The starting design is a nanobody modeled against a guanylate cyclase domain-containing protein from the Terrabacteria group.

Target sequence: MQTELPTGTVTFLFTDVEESTRLLAELGTAEYAEALQGHRVVIRAALATHGGSEVDTQGDAFFCAFASARAAVACAETVQSSLAAGPIRVRIGIHTGEALVVDHHYVGID

Starting nanobody: QVQLQESGGGLVQAGGSLRLSCAASGNISSNADMGWYRQAPGKEREFVAGIEGSVTKYADSVKGRFTISRDNAKNTVYLQMNSLKPEDTAVYYCAAWSDSDRKWYWGQGTQVTVSS

A model of the two together, with the target as the first chain:
């Protein structure tokens, strides 16, 4: 299960919504909020499937952690394919580094 | 802490229908992100359907055949499975996201077997 933050060599996955200002203008506030809710369901489902941890979520951006780069890449592929049919597109960045968890927070990453 | 109990699985012939239920208890929001996942023997767990509030999402392989729904008064999520195929055979797991714990809670699973 993906409920614990990994330590040591950790692969991070970041997402943010592409062209959010244009989408908000096109859809309006209520419909954009619904689209964001749907994209959150998709991302969290992909995390559950591939064993990722949600470290933080701020509006339309996700910060996630994986114990392996392979799982993070698979998760990114699942997210992109799952969002392809809907209005929300995301940029995804993946970065592997050494990280330590203290009191549920990563220390010394970047 | 959150506990989830699935029910409604069983043996059904191809083309048939089943309705799964997942009752949630404990510290969980009535509009929490909840969903169904499945795992067939020798395969990885895969997403089937999810719901948060009134927003629903489905895996491509089940769109048009499965419907996820929620009774917030009973804190229960359902999966209506129609037009079942042998490839739908799997253990079906209910899952709920806890915002406070920042993690998924999982049920024990319920077996669905679709015979040809």
């Amino acid at each position: 299960m993906q409920t614990e933050l990994p330590t040591g060599t950790v692969t991070f996955l970041f997402t943010d919504v592409e062209e959010s200002t244009r989408l908000l203008a096109e859809l309006g506030t209520a419909e954009y909020a619904e689209a964001l809710q749907g994209h959150r369901v998709v991302i969290r489902a992909a995390l559950a499937t591939h064993g990722g941890s949600e470290v933080d979520t701020q509006g339309d951006a996700f910060f996630c952690a994986f114990a392996s780069a392979r799982a993070a890449v698979a998760c990114a592929e699942t997210v992109q394919s799952s969002l392809a049919a809907g209005p929300i597109r995301v940029r995804i960045g993946i970065h592997t580094g050494e990280a330590l968890v203290v009191d549920h927070h990563y220390v010394g990453i970047d | 802490q959150v506990q989830l109990q699935e029910s409604g699985g069983g043996l059904v012939q191809a083309g048939g229908s089943l309705r799964l239920s997942c009752a949630a208890s404990g510290n969980i929001s009535s509009n929490a992100d909840m969903g169904w996942y499945r795992q067939a023997p020798g395969k990885e767990r895969e997403f089937v359907a999810g719901i948060e509030g009134s927003v629903t999402k489905y895996a491509d392989s089940v769109k048009g055949r499965f419907t996820i729904s929620r009774d917030n008064a009973k804190n229960t999520v359902y999966l209506q499975m129609n037009s079942l195929k042998p490839e739908d055979t799997a253990v079906y797991y209910c899952a709920a996201w806890s915002d406070s714990d920042r993690k998924w809670y999982w049920g024990q699973g319920t077996q669905v077997t679709v015979s040809s």

Residues are numbered sequentially along each chain, without antibody numbering conventions. All structures and effects on binding are computed, and none has been tested experimentally.

The binder sits across a target helix running from Gln37 to Thr49. In its CDR2, Glu52 pairs with target Arg40, Val55 rests on target Gln37, and Lys57 lies over target Gly38, Val41 and Val42. Framework residues Tyr37, Phe47 and Trp106 gather around target Ala45 and Ala48. In CDR3, Trp97 and Trp104 meet target Arg44, while Arg102 reaches a neighboring strand. Each trial is compared with the baseline, the best design so far.

## Trial 1: Gly53Ser and Arg102His

Together, Gly53Ser and Arg102His presumably make the binder far inferior to the baseline. No reliable pose emerges. Binder Gly53 only grazes target Gln37, whereas Arg102 forms a salt bridge with target Asp56 and a hydrogen bond to the backbone of target Val55. Histidine is shorter and mostly uncharged, and serine restricts the backbone more than glycine, so either could be responsible.

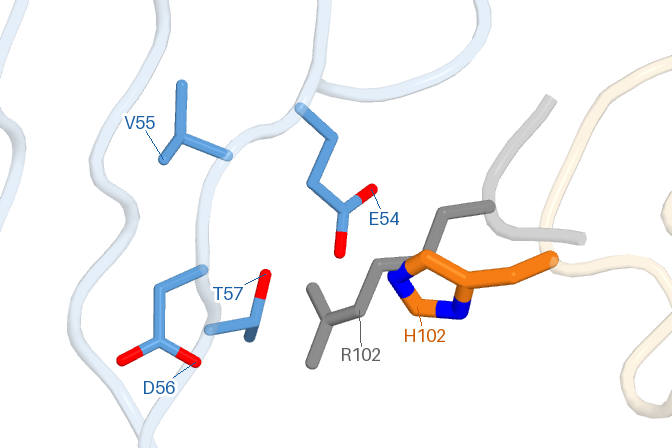
Arg102His (old side chain gray, new orange) is overlaid on the baseline pose beside target residues Glu54 to Thr57 (blue). The close-ups each come from a single predicted structure, whose polar contacts are dashed; the text follows the consensus of the predictions, so the two can differ.

## Trial 2: Asp99Glu

Applied to the baseline, Asp99Glu is predicted to be roughly binding-neutral. In CDR3, the longer side chain turns a marginal contact with target Arg44 into a salt bridge. Such pairs often gain little because both charges must shed water. Asp99 stays.

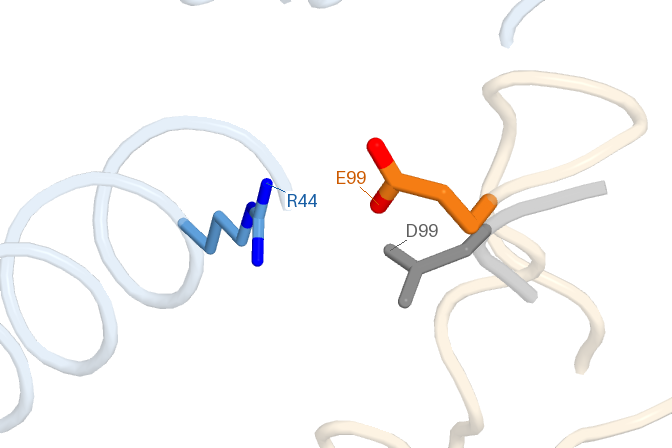
Asp99Glu is shown with target Arg44.

## Trial 3: Val55Ala

With Val55Ala, modeled binding drops sharply. Binder Val55 packs against target Gln37, and the variant has no dependable pose. In this baseline, valine's methyl groups may be needed to steady CDR2.

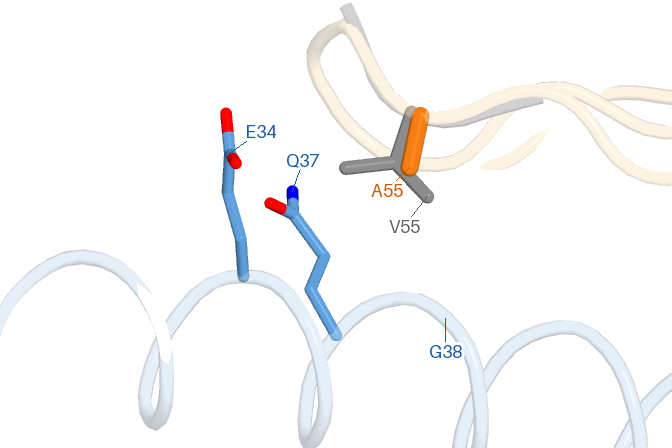
Val55Ala is overlaid on the baseline pose near target Glu34, Gln37 and Gly38.

## Trial 4: Val55Ala and Asp99Pro

Comparing Val55Ala plus Asp99Pro with the baseline gives the baseline a large predicted advantage. Again the complex is poorly defined. Proline removes a charge near target Arg44 and constrains CDR3, but Val55Ala alone already has this outcome, so proline's own effect is unknown.

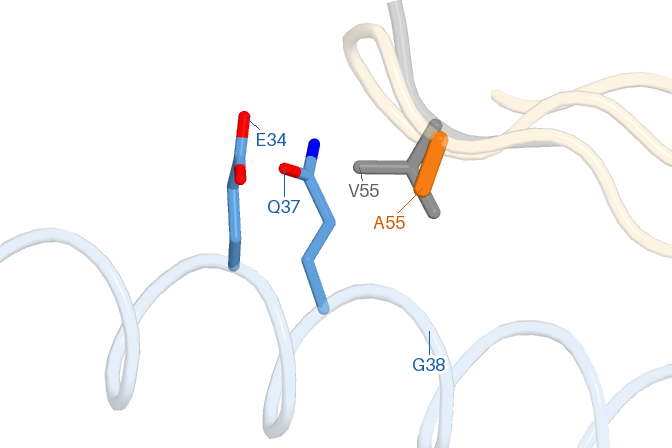
Val55Ala is placed on the baseline pose beside target Glu34, Gln37 and Gly38.

## Trial 5: Gly53Lys

Gly53Lys severely undermines the modeled interaction. No convincing pose remains. Lysine brings bulk and positive charge close to target Gln37 and Arg40. Since the serine-containing variant also fares poorly, this CDR2 position may need glycine's small size or flexibility.

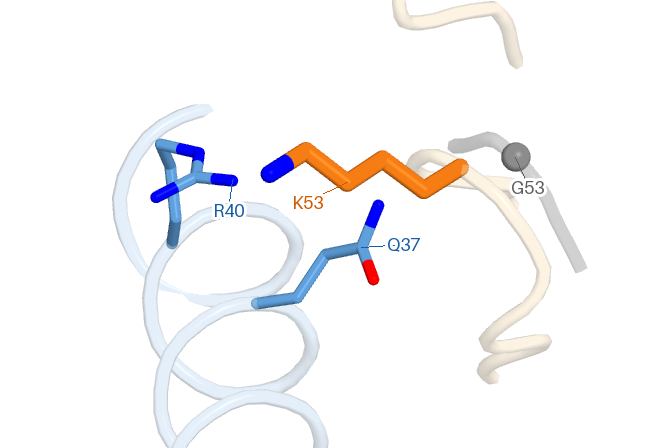
Gly53Lys is overlaid on the baseline pose near target Gln37 and Arg40.

## Trial 6: Lys57Met

Lys57Met presumably leaves the binder on par with the baseline. Methionine covers target Gly38, Val41 and Val42 just as lysine does. The contact therefore seems to depend on the nonpolar chain, and removing the charge is not enough to improve it. Lys57 stays.

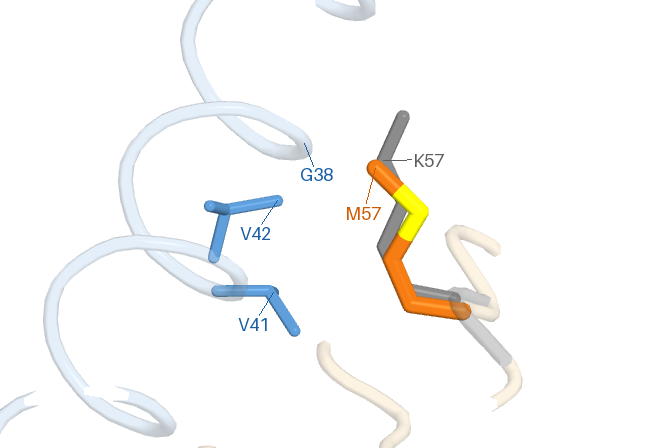
Lys57Met is shown against target Gly38, Val41 and Val42.

## Trial 7: Asp33Phe

Applied to the baseline, Asp33Phe is predicted to favor binding. In CDR1, aspartate only skims target Arg40, Val41 and Arg44, whereas phenylalanine packs against Val41, Arg44 and Ala45. The ring probably suits this patch because arginine's long stem adds to the nonpolar surface.

Neighbors adjust as well. Binder Tyr37 trades packing on target Ala45 for a hydrogen bond to its backbone and contact with Thr49, and binder Glu52 gains a salt bridge to target Arg44. Binder Trp97 loses its packing on Arg44, and Arg102 its bridge to target Asp56. The variant becomes the baseline.

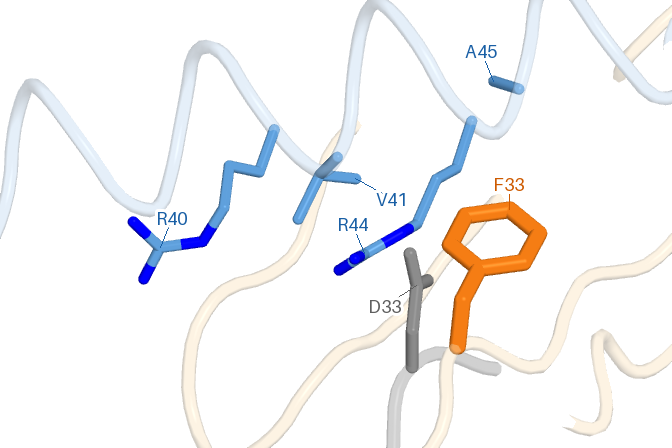
Asp33Phe is shown with target Arg40, Val41, Arg44 and Ala45.

## Trial 8: Trp104Phe

With Trp104Phe, modeled binding rises. The smaller CDR3 ring gives up a hydrogen bond to the backbone of target Gly52, but keeps contact with Arg44 and Ala48 and adds Leu47, suggesting a better fit against the helix. Binder Trp97 regains target Arg44 while losing a hydrogen bond to target Glu54. Binder Asp99 is no longer close to that like-charged glutamate, and binder Val55 slips off target Val41. Phe104 is carried forward.

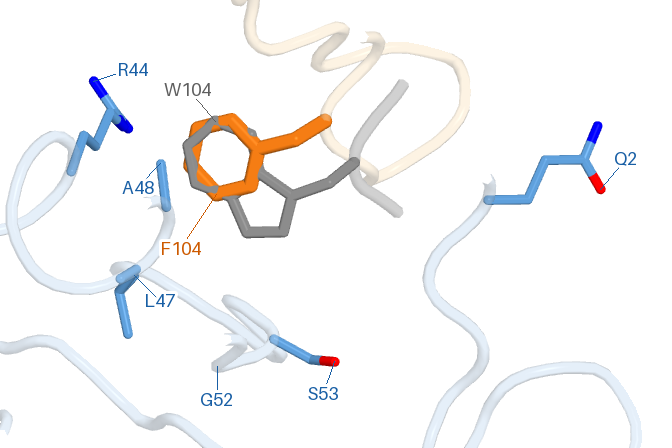
Trp104Phe is shown among target Gln2, Arg44, Leu47, Ala48, Gly52 and Ser53.

## Trial 9: Phe104Leu

Between Phe104Leu and the baseline, the predicted advantage lies heavily with the baseline. The variant has no reliable pose. Both aromatic residues are accommodated here, so the target surface around Arg44 and Ala48 appears to need a flat ring.

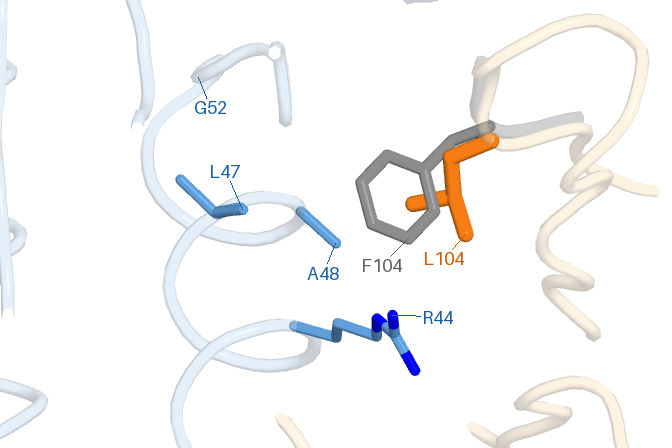
Phe104Leu is shown with target Arg44, Leu47, Ala48 and Gly52.

## Trial 10: Glu52Arg

Glu52Arg badly weakens the modeled interaction. Binder Glu52 forms a salt bridge with target Arg44, and no credible pose survives its replacement. Reversing the charge beside target Arg40 and Arg44 likely turns attraction into repulsion.

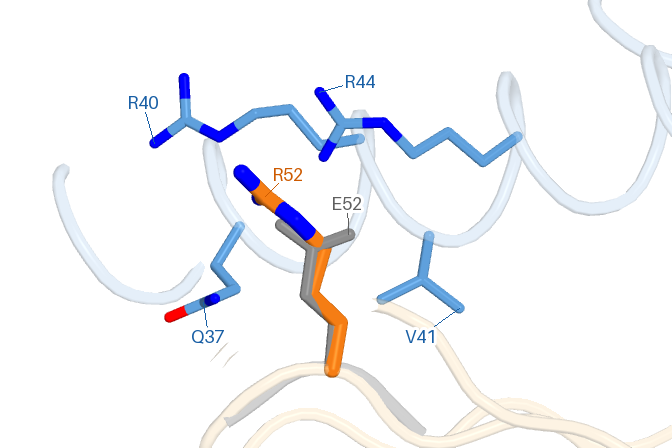
Glu52Arg is overlaid on the baseline pose near target Gln37, Arg40, Val41 and Arg44.

## Trial 11: Lys57Leu

Lys57Leu presumably makes the binder superior to the baseline. Leucine lets go of target Gly38 but holds Val41 and Val42, and binder Val55 regains contact with target Val41. A compact, branched side chain may fit these valines better than flexible lysine or methionine, although methionine was tried in an earlier baseline. Leu57 is kept.

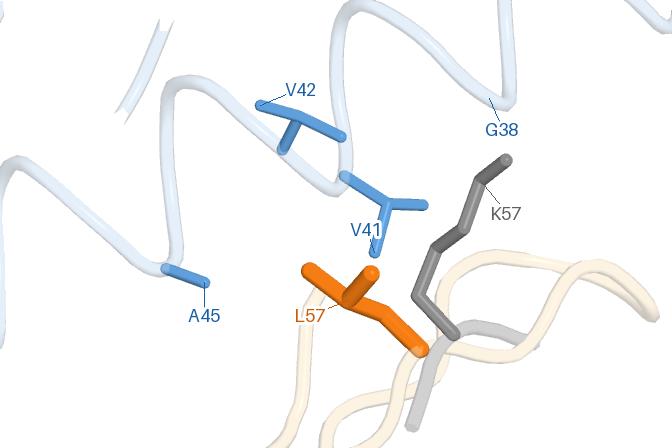
Lys57Leu is shown against target Gly38, Val41, Val42 and Ala45.

## Trial 12: Val55Ala and Trp97Phe

Applied together, Val55Ala and Trp97Phe are predicted to favor binding. Binder Ala55 loses target Val41 but still packs against Gln37 and now hydrogen-bonds to it through its backbone. Binder Ser54 also gains hydrogen bonds to Gln37. Phe97 keeps tryptophan's contacts with target Arg44 and Glu54, and binder Asp99 forms a salt bridge with Arg44. Binder Arg102 loses its hydrogen bonds to the target strand's backbone, and Lys103 leaves target Thr3.

Val55Ala is very unfavorable in the starting design, so its effect evidently depends on its surroundings. Either Phe97 or the substitutions already adopted could account for the difference. Both new residues enter the baseline.

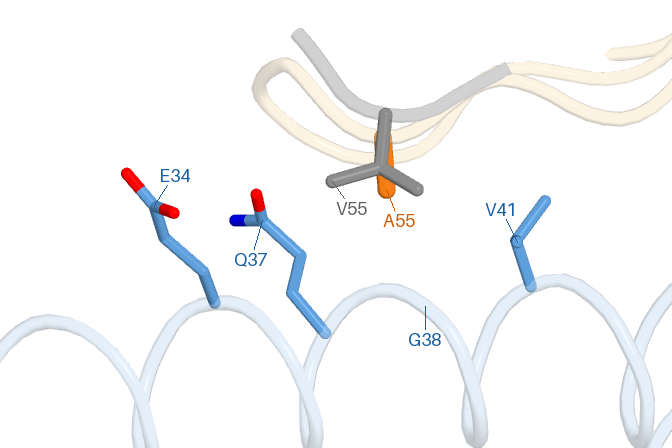
Val55Ala is shown with target Glu34, Gln37, Gly38 and Val41.

## Trial 13: Phe33Leu

With Phe33Leu, modeled binding falls steeply. No well-defined pose remains. Leucine may be unable to span target Val41, Arg44 and Ala45 as the ring does. The starting design docks with aspartate here, so the ring may matter more once the surrounding residues have changed.

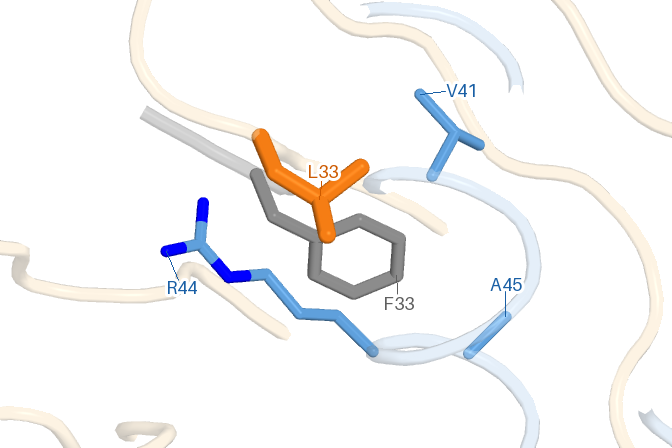
Phe33Leu is shown with target Val41, Arg44 and Ala45.

## Trial 14: Ala55Ser

Ala55Ser and the baseline are about tied in predicted binding. Serine preserves alanine's contacts with target Gln37 and adds a side-chain hydrogen bond, while binder Glu52 loses its packing on target Val41. The new bond may simply replace one to water. Ala55 stays.

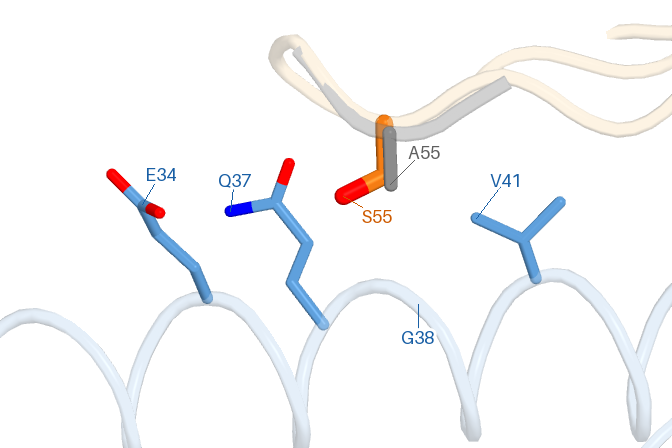
Ala55Ser is shown near target Glu34, Gln37, Gly38 and Val41.

## Trial 15: Arg102Lys

Arg102Lys leaves the modeled interaction essentially undisturbed. Arginine bridges target Glu54 and Asp56 but lies near the like charge of target Arg44. Lysine keeps only the Glu54 bridge and avoids that repulsion, while binder Lys103 regains target Thr3. These changes plausibly cancel, and Arg102 stays.

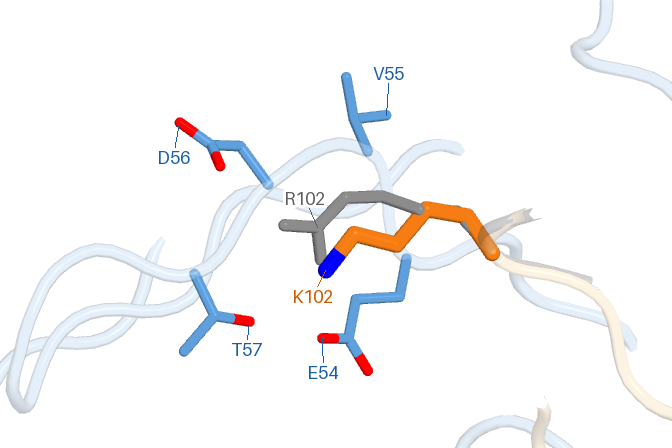
Arg102Lys is shown beside target Glu54, Val55, Asp56 and Thr57.

## Trial 16: Ile51Arg

Ile51Arg presumably leaves the binder level with the baseline. Either side chain only brushes target Val41, which may explain the tolerance, although binder Glu52 loses its packing there. Ile51 stays.

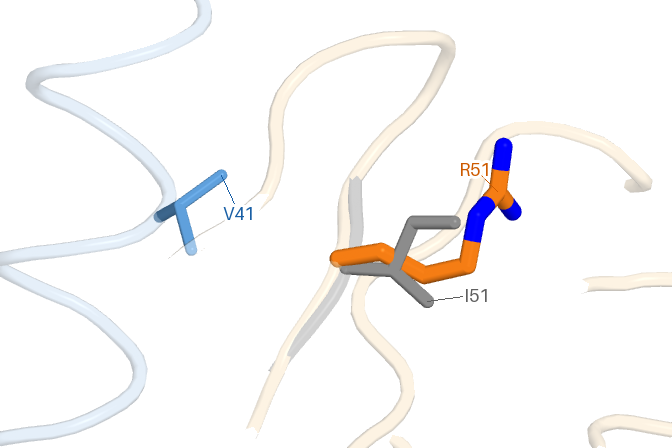
Ile51Arg is shown with target Val41.

## What the target asks of a binder

The best design comes from trial 12 and carries Asp33Phe, Val55Ala, Lys57Leu, Trp97Phe and Trp104Phe. It has a confidently modeled interface and is predicted to bind far better than the start.

Final nanobody: QVQLQESGGGLVQAGGSLRLSCAASGNISSNAFMGWYRQAPGKEREFVAGIEGSATLYADSVKGRFTISRDNAKNTVYLQMNSLKPEDTAVYYCAAFSDSDRKFYWGQGTQVTVSS

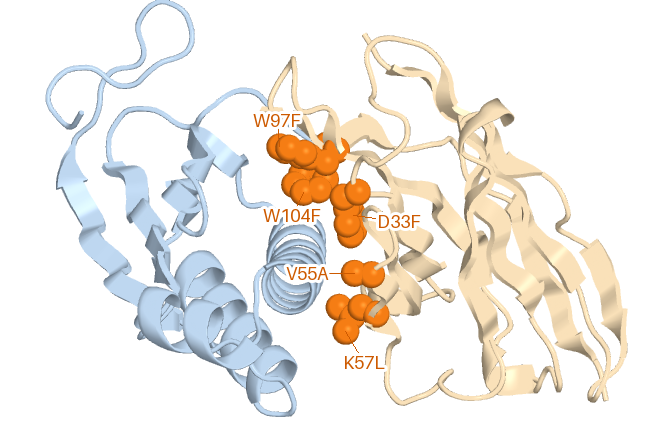
The final complex shows the target in pale blue and the binder in pale orange, with substituted side chains as orange spheres.

The predictions favor nonpolar cover for the target helix: phenylalanine at binder positions 33 and 104, on the surface from Val41 to Ala48, and leucine at 57, against Val41 and Val42. Binder Tyr37, Phe47 and Trp106 complete this cover, though they were never varied.

Around that core, the models favor acidic binder Glu52 facing target Arg40 and Arg44, and accept arginine or lysine at 102 facing the acidic strand. Alanine or serine at binder position 55 suits target Gln37, but only in the later design that includes Phe97. The predictions argue against leucine at 33 or 104, a positive charge at 52, and replacing Gly53. Extra polar bonds from positions 55 and 99 bring no clear predicted gain by themselves.